The target was a TerD family protein from Actinomycetes.

Target sequence: MSTINMTKGSAPARMTKSSSIRVRCWWDSRTDYDLYALVVYTDGRVETVATFPAEGVPAQLATADGAVKHLGDVGRQTVGIAEEIIEIALDDAIRAVIPVAYSAQSNGTGSFFEYRVSMELDNGLGDRVVITAENANNNSRIYTCVPGMLENTPDGVNVHALEHYSKPRSENRPLVSLARRGLMKKAEVVTIDMDAGPRNAYK

Starting nanobody, numbered sequentially along the chain: QVQLQESGGGLVQAGGSLRLSCAASGNSFSELIMGWYRQAPGKEREFVAGIDLSVAFYADSVKGRFTISRDNAKNTVYLQMNSLKPEDTAVYYCAAKETGSPSDYWGQGTQVTVSS

Structure prediction before any mutation:
């Protein structure tokens, strides 16, 4: 088993492709975060897996084909640590999966840094990547973090440590898309615009 | 199944230090979320510290004084308690939870008594 601890600015980590990758986020259980995922397909479609809605985007616990699933309540917070899990049955139609941590407690007293929000990706084959909000702004009015991105490539899975944060007091989800970049526009790049997506509802 | 056994409790003067240990039996120790709780007489059991992989979490009342750590080679989690105060007097319980599972496990407790 190998574990790679990543921080913002690290080179992407490579994981062996697996049909079962677990994304686990955890934090100090004194507060209530939600984990959701933005799924970017190779044809440019985007699907959201979340337990709560945004404007114009209903809650759904899985992608239409079931490839990406939110596991819901996975147990008690016995040890002062809360967790949520998204399971990914990776296939060639998926270009990227972007986990998002969101504070339902927009009036809370702490921050992603204070609550030690962390993300683990585990391919079930002995590869593990961990990203912790070590460089988070200690600002309780920042409600959204994208700790990292799982990028599906022909040769494997690239894990990017991002630690992207919303603007203060923003309830908007990230907007993600495929864009053509690079020389002769031959590269498709996943882009993340942190505050440009739909507004979270009922939280 | 996971079984937990605490050790290292005892009597210590205020301002002193003590290190608790919790040995875990069973497979997959590195997959456990480990923690410490305490219960003083007549009070409810309260969270003290937890650790998930290498990321540590603390109750506000112990931050800066207590340190949780783990040794995966020995299947053991530790609680280093410094600058002890009489209000730290309690039975300290080791707890564990499997990641992604509702299952939890508890030790039998070890008494810590801090005298003035």
């Amino acid at each position: 088993m190998s574990t790679i601890n990543m921080t913002k600015g690290s080179a992407p980590a490579r994981m062996t492709k697996s049909s079962s990758i677990r994304v686990r986020c955890w934090w100090d259980s004194r507060t209530d975060y939600d984990l959701y995922a933005l799924v970017v397909y190779t044809d440019g479609r985007v699907e959201t897996v979340a337990t709560f809605p945004a404007e114009g985007v209903p809650a759904q616990l899985a992608t239409a084909d079931g490839a990406v699933k939110h596991l819901g309540d996975v147990g008690r917070q016995t040890v002062g640590i809360a967790e949520e899990i998204i399971e990914i049955a990776l296939d060639d139609a998926i270009r990227a999966v972007i986990p998002v941590a969101y504070s339902a407690q927009s009036n809370g007293t702490g921050s992603f840094f204070e609550y030690r929000v962390s993300m683990e990706l585990d391919n079930g084959l002995g590869d593990r990547v961990v990203i912790t909000a070590e460089n988070a702004n200690n600002n309780s009015r920042i409600y959204t973090c994208v700790p990292g991105m799982l990028e599906n490539t022909p040769d494997g899975v690239n894990v990017h440590a991002l630690e992207h944060y919303s603007k203060p007091r923003s309830e908007n989800r990230p907007l993600v898309s495929l864009a053509r970049r690079g020389l002769m526009k031959k590269a498709e790049v996943v882009t993340i615009d942190m505050d440009a997506g739909p507004r979270n509802a009922y939280k | 199944q996971v079984q937990l056994q605490e050790s290292g409790g005892g009597l210590v003067q205020a301002g002193g230090s003590l290190r608790l240990s919790c040995a875990a039996s069973g497979n997959s120790f590195s997959e456990l979320i480990m923690g410490w709780y305490r219960q003083a007489p007549g009070k409810e059991r309260e969270f003290v510290a937890g650790i998930d992989l290498s990321v540590a979490f603390y109750a506000d009342s112990v931050k800066g004084r207590f340190t949780i750590s783990r040794d995966n080679a020995k299947n053991t989690v530790y609680l280093q308690m410094n600058s002890l105060k009489p209000e730290d007097t309690a039975v300290y319980y080791c707890a564990a939870k499997e990641t992604g599972s509702p299952s939890d496990y508890w030790g039998q407790g070890t008494q810590v008594t801090v005298s003035s």

All structures and effects described here were computational predictions of the binding interface, not measurements.

When D52Y was introduced into CDR2 of the starting design, predicted binding declined sharply, and the edit was dropped. Binder D52 had formed a salt bridge with target R24 and rested against W26. The variant had no reliable pose, possibly because, in this setting, a bulky neutral ring could not replace the charge pair.

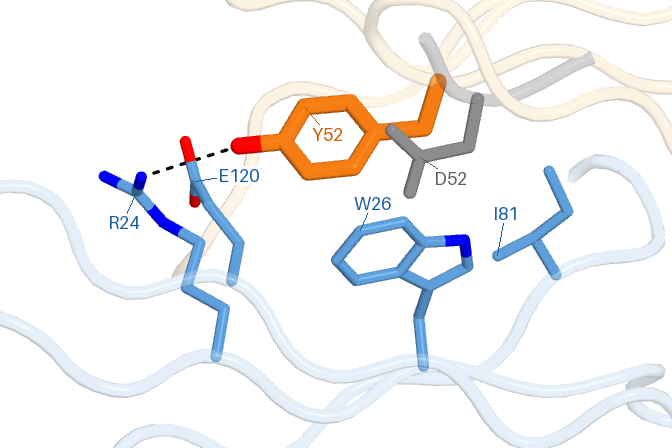
D52Y near target R24, W26 and E120, with the old side chain gray, the new one orange and target residues blue. Each close-up shows one of several predicted models, with close polar atoms joined by dashes; the text follows the consensus of the predictions, so the two can differ.

The variant with M34V in CDR1 and T99Q in CDR3 outperformed the starting design in the prediction, and both edits were kept. Binder position 34 still only grazed target V79, and Q99, like the threonine, hydrogen-bonded to target R22 and lay against R24. Binder V55 gained contact with target W26, while binder W106 left target T78. These small shifts did not explain the gain.

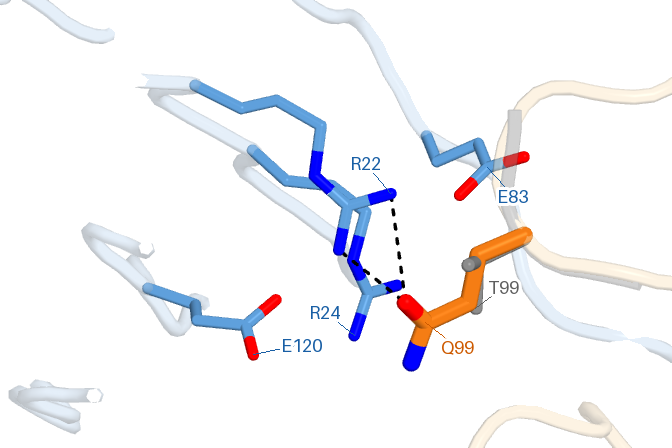
T99Q with target R22, R24 and E83.

Next to the best design so far, the I33V, I51R, D52T and D104Y variant was predicted to bind far worse and was discarded. No dependable pose emerged. The edits shortened binder I33, which had covered target V79 and I81, and put a charge close to I81. They also replaced the binder aspartates that had bonded to target R24 and T78. Any of these changes could have been responsible.

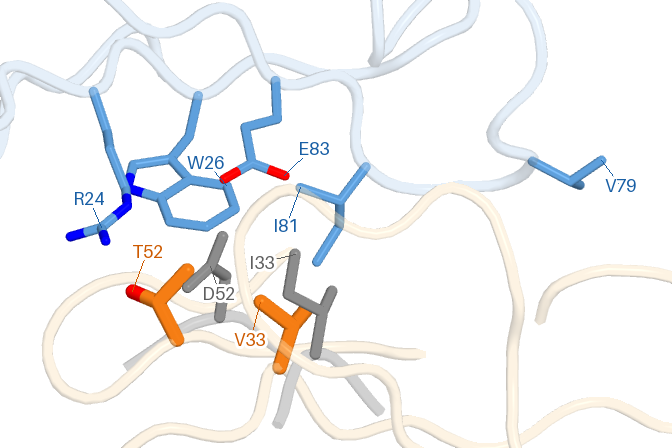
I33V and D52T with target R24, W26, V79 and I81.

Together, G35T, G50R, L53I and V55A were likely very detrimental to predicted binding and were not kept. Binder G35 and G50 had sat at the edge of target V79, while binder L53 and V55 had both touched target W26. The complex could not be modelled with confidence, perhaps because side chains in place of the glycines crowded the nonpolar surface.

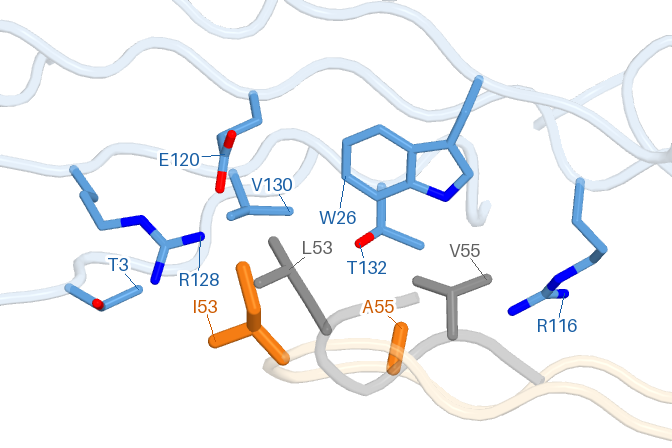
L53I and V55A with target W26, R116 and R128.

With E31Y, D52Y, L53Q and S54N, binding was expected to increase, and this variant became the best design so far. Binder E31 had paired with target R128 but lay near the like charge of D122; Y31 packed against both and hydrogen-bonded to D122. Binder Y52 traded the salt bridge for hydrogen bonds to target R24, E120 and R128, and kept contact with W26. Binder Q53 bonded to target E120 and touched W26 and V130, while binder N54 scarcely reached the target. Binder S30 also gained bonds to target R128.

Neutral polar side chains may have suited this patch of mixed charges. Since D52Y alone had fared badly, its effect apparently depended on the surrounding sequence.

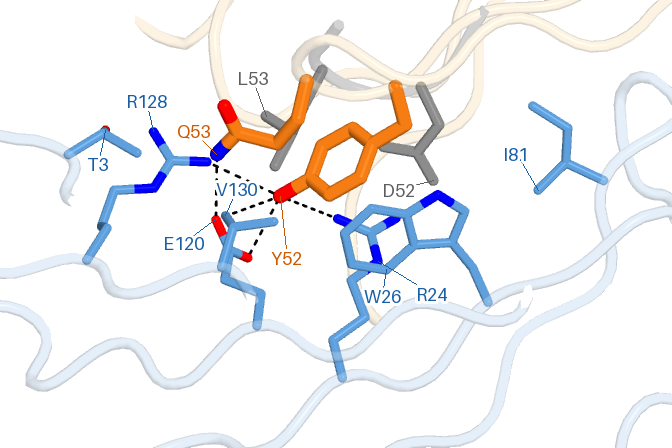
D52Y and L53Q with target R24, W26, E120, R128 and V130.

When I33L, G50R, I51L and F57L were introduced, predicted binding fell steeply, and the set was rejected. Binder I33 had packed against target V79, I81 and E83, and binder F57 had spanned target W26 to D28, I81 and R116. No credible pose remained. Both sets containing G50R had now lost the pose, which suggested, without proving, that arginine fitted poorly beside target V79 and I81.

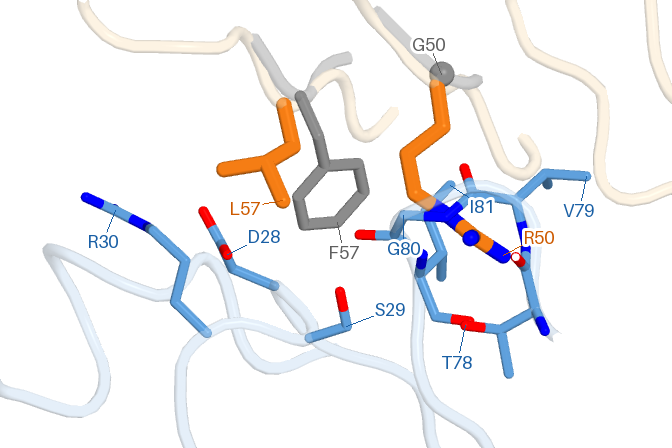
F57L and G50R, laid onto the earlier design's pose, with target D28, V79 and I81.

The combination of G35D, Q53F and F57L fell far short of the best design so far in the prediction and was set aside. Phenylalanine could not make the hydrogen bond from binder Q53 to target E120, leucine removed the ring at binder position 57, and aspartate added a charge where glycine had made no steady contact. Without a trustworthy pose, the cause stayed unresolved.

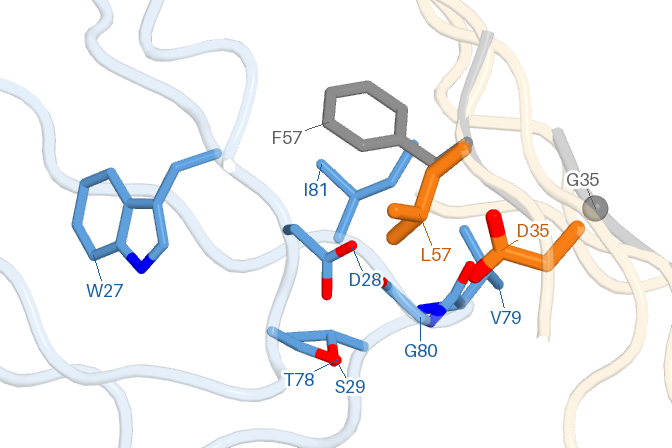
F57L and G35D, laid onto the earlier design's pose, with target D28, V79 and I81.

Compared with the best design so far, the Q99T variant was predicted to bind far better, and this reversion was kept. Binder Q99 had by now only packed against target R22, R24 and I85. Threonine hydrogen-bonded to R24, and binder K97 recovered a salt bridge with target E83 that had lapsed when Y31 and Y52 arrived. The shorter side chain may have fitted the remodelled interface better. The earlier gain with T99Q could have reflected M34V or the different surroundings.

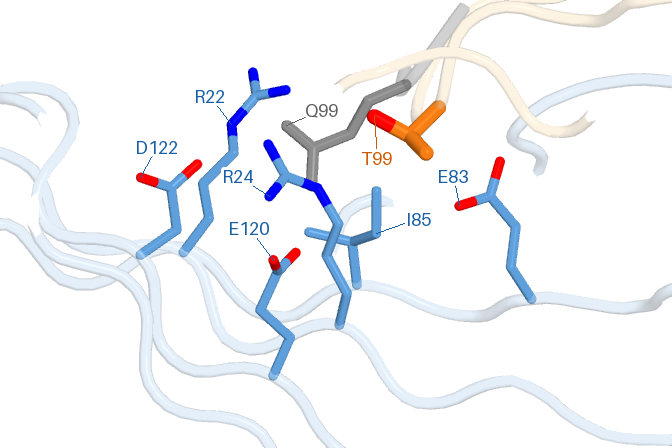
Q99T with target R22, R24, E83 and I85.

A56G, F57V and D104Y were jointly beneficial for predicted binding and were carried forward. Binder position 56 kept its backbone hydrogen bond to target R116. Binder V57 gave up target W26 and W27, retained D28, I81 and R116, and added G80. In CDR3, Y104 packed against target Q77 and V79 instead of bonding to T78, which binder Y37 also released. Nonpolar contact along this target loop may have outweighed the lost bonds, although no single edit could be credited.

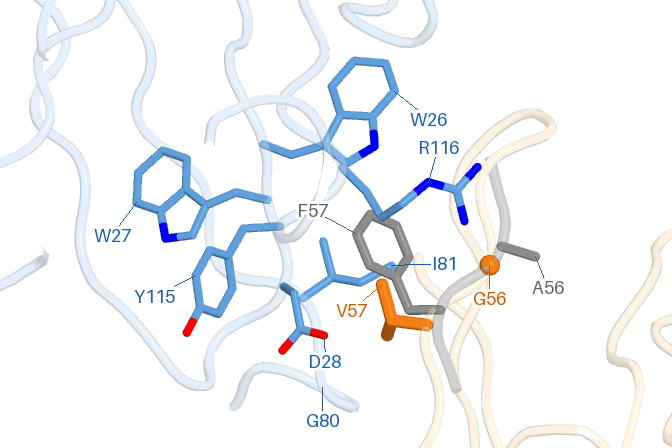
F57V and A56G with target W26, D28, G80, I81 and R116.

With Y31E and V55I, binding was expected to decrease, and neither edit was retained. Binder E31 restored the salt bridge with target R128 but lost the tyrosine's contacts with R24 and D122. Binder I55 kept target R116 and added T132. The loss more plausibly came from position 31, where an acid again sat near an acidic target residue.

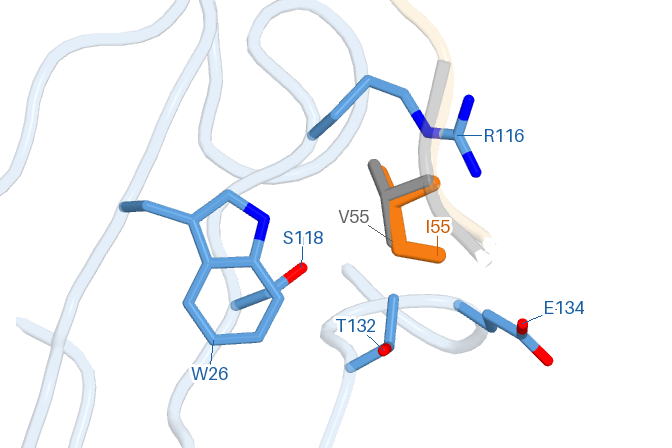
V55I with target R116 and T132.

When S30V, Y31F, G56E and Y104W were introduced, predicted binding declined sharply, and the variant was discarded. The first two edits removed binder hydroxyls that had bonded to target R128 and D122. The others enlarged the binder residues facing target R116 and the Q77 to V79 loop. No reliable pose was available to separate these effects.

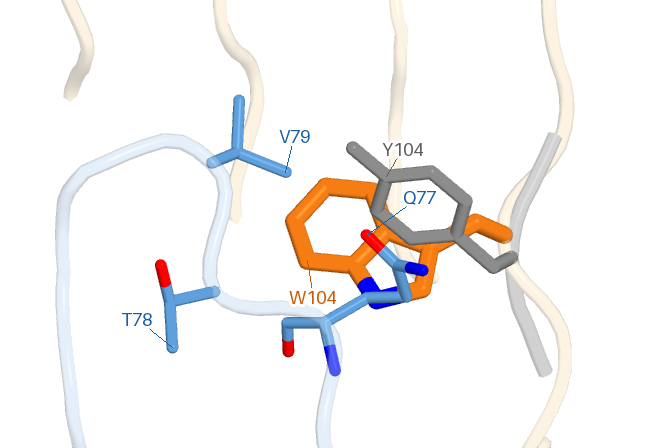
Y104W, laid onto the earlier design's pose, with target Q77, T78 and V79.

The related set of S30V, Y31F and G56A also greatly underperformed the best design so far in the prediction and was dropped. This time a pose remained. Binder V30 only brushed target R128, and binder F31 kept the ring packing but lost the hydrogen bond to target D122. Binder A56 no longer bonded to target R116, although alanine had done so in an earlier design. New bonds formed to target T78 and R128, but the missing CDR1 hydroxyls may have mattered more.

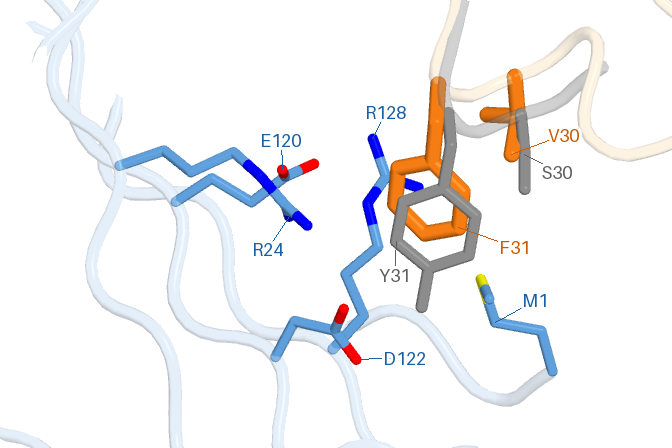
Y31F and S30V with target R24, D122 and R128.

Next to the best design so far, the Y31W, I33Y, V34N and Y52N variant was predicted to bind far worse and was rejected. The nanobody adopted a different pose. Binder W31 and N34 made no steady contact, binder Y33 and N52 lay against target L61, and N52 bonded to the backbone of target T51. Replacing both tyrosines may have unseated the binder from target R24 and R128.

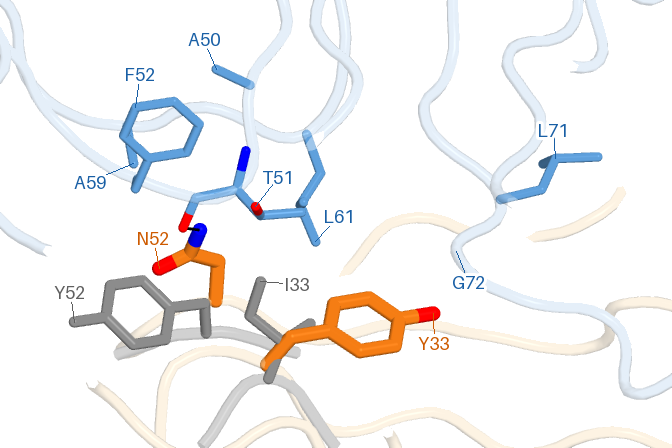
Y52N and I33Y, with the old binder laid onto the new pose, near target T51 and L61.

Y52Q with Y104F was likely detrimental to predicted binding, and the pair was not kept. Binder Q52 touched only target W26, losing R24, E120 and R128, and the packing of binder Y31 loosened as well. Binder F104 retained target Q77 and V79 and added T78, so the missing ring at position 52 was the more plausible cause.

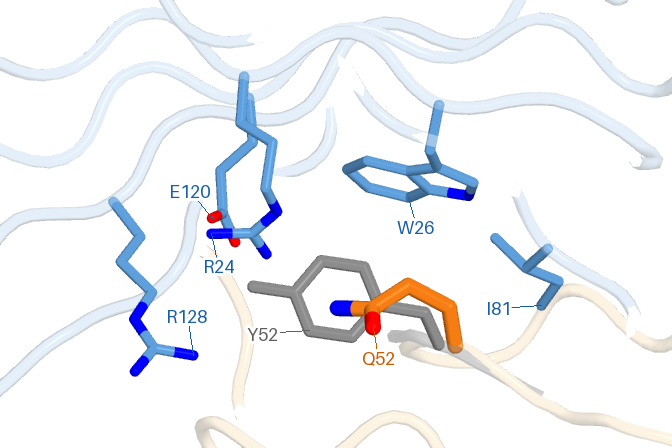
Y52Q with target R24, W26, E120 and R128.

With Y52F alone, binding was expected to stay about level, and the best design so far was left unchanged. Binder F52 lost the hydrogen bonds to target R24, E120 and R128 but still packed against R24 and W26. This suggested that the ring supplied most of the tyrosine's value and that its hydroxyl added little overall.

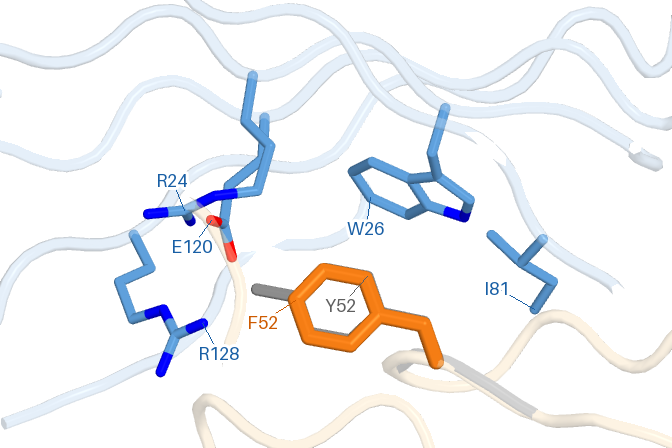
Y52F with target R24, W26, E120 and R128.

When I33L, G56V and S101K were introduced, predicted binding dropped steeply, and the edits were discarded. Binder L33 kept target I81 and added V79, while binder K101 made no steady contact. Binder V56 lost the backbone bond to target R116. Binder Y52 also slipped from target E120, and binder Q53 from target V130, so a branched residue at position 56 may have displaced CDR2.

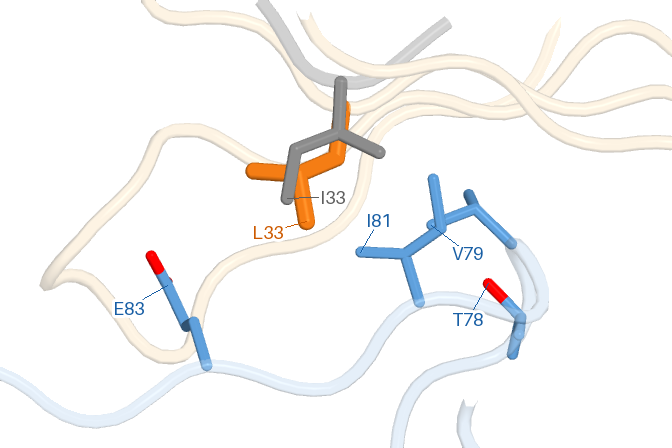
I33L with target V79 and I81.

The single edit V57A underperformed the best design so far in the prediction and was not adopted. Binder A57 still touched target D28 and G80 but no longer reached I81 or R116. The bond from binder G56 to target R116 disappeared too, as did some packing by binder Y52 and Q53. The valine's bulk therefore appeared to steady the rest of CDR2.

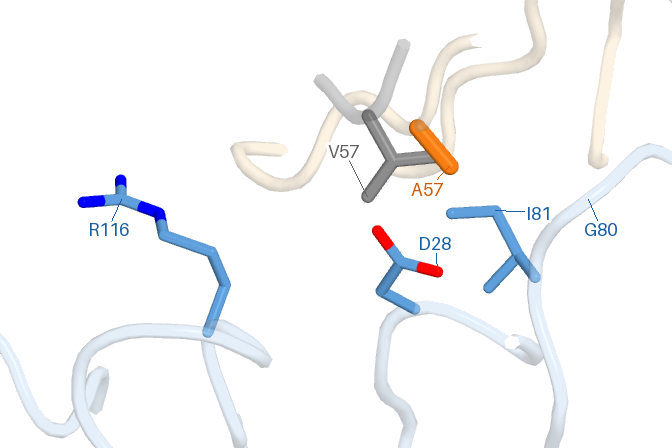
V57A with target D28, G80, I81 and R116.

Relative to the best design so far, the Y52S and T99F variant was predicted to bind far worse and was rejected. It had no dependable pose. Both binder positions had contacted target R24, and the edits removed the ring from one while replacing a small hydrogen-bonding residue with a large nonpolar one at the other. Either could have caused the loss.

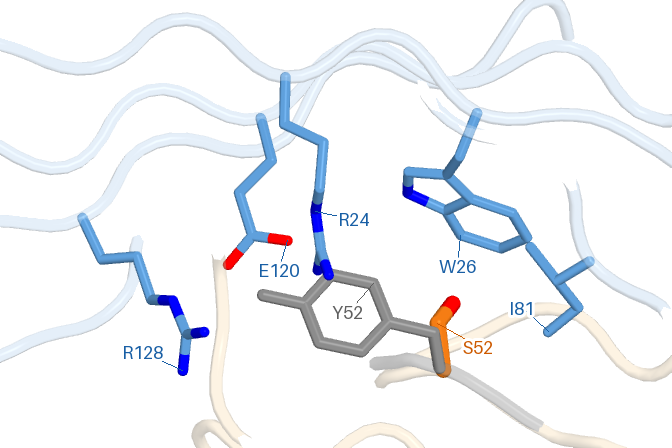
Y52S with target R24, W26, E120 and R128.

The best design overall was the variant that added A56G, F57V and D104Y. It also carried E31Y, M34V, D52Y, L53Q and S54N, had a confidently modelled interface, and was predicted to bind far better than the starting nanobody.

Final sequence: QVQLQESGGGLVQAGGSLRLSCAASGNSFSYLIVGWYRQAPGKEREFVAGIYQNVGVYADSVKGRFTISRDNAKNTVYLQMNSLKPEDTAVYYCAAKETGSPSYYWGQGTQVTVSS

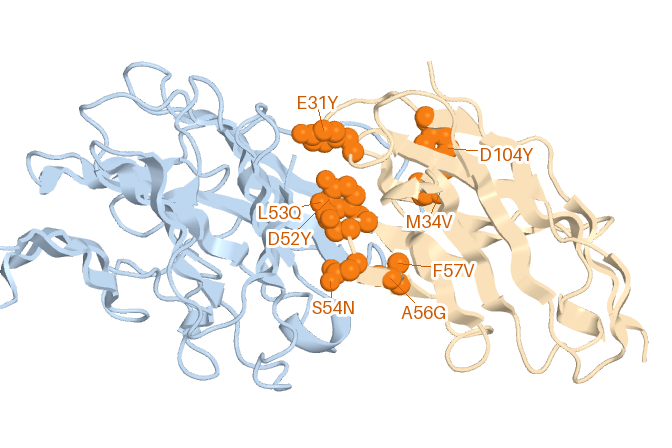
The final complex, with the target pale blue, the binder pale orange and side chains that differ from the start as orange spheres.

The predictions favored aromatic and neutral polar side chains over the target's strand residues R24, W26, E120, D122 and R128. On the binder, this meant serine at 30, tyrosine at 31, glutamine at 53, and tyrosine or phenylalanine at 52, with tyrosine there succeeding only alongside neighboring edits. In that setting, threonine was preferred to glutamine at binder position 99, accompanied by a salt bridge from binder K97 to target E83.

Around target Q77 to I81, the favored design offered nonpolar surface from binder I33, Y37, F47, V57 and Y104, while the backbone of binder G56 held target R116. The predictions argued against shrinking binder position 57 to alanine or losing the ring at 52 once the patch had been remodelled. Less certainly, because these edits came in groups, they disfavored removing the hydroxyls at binder positions 30 and 31 and placing bulky or charged side chains at 35, 50 and 56.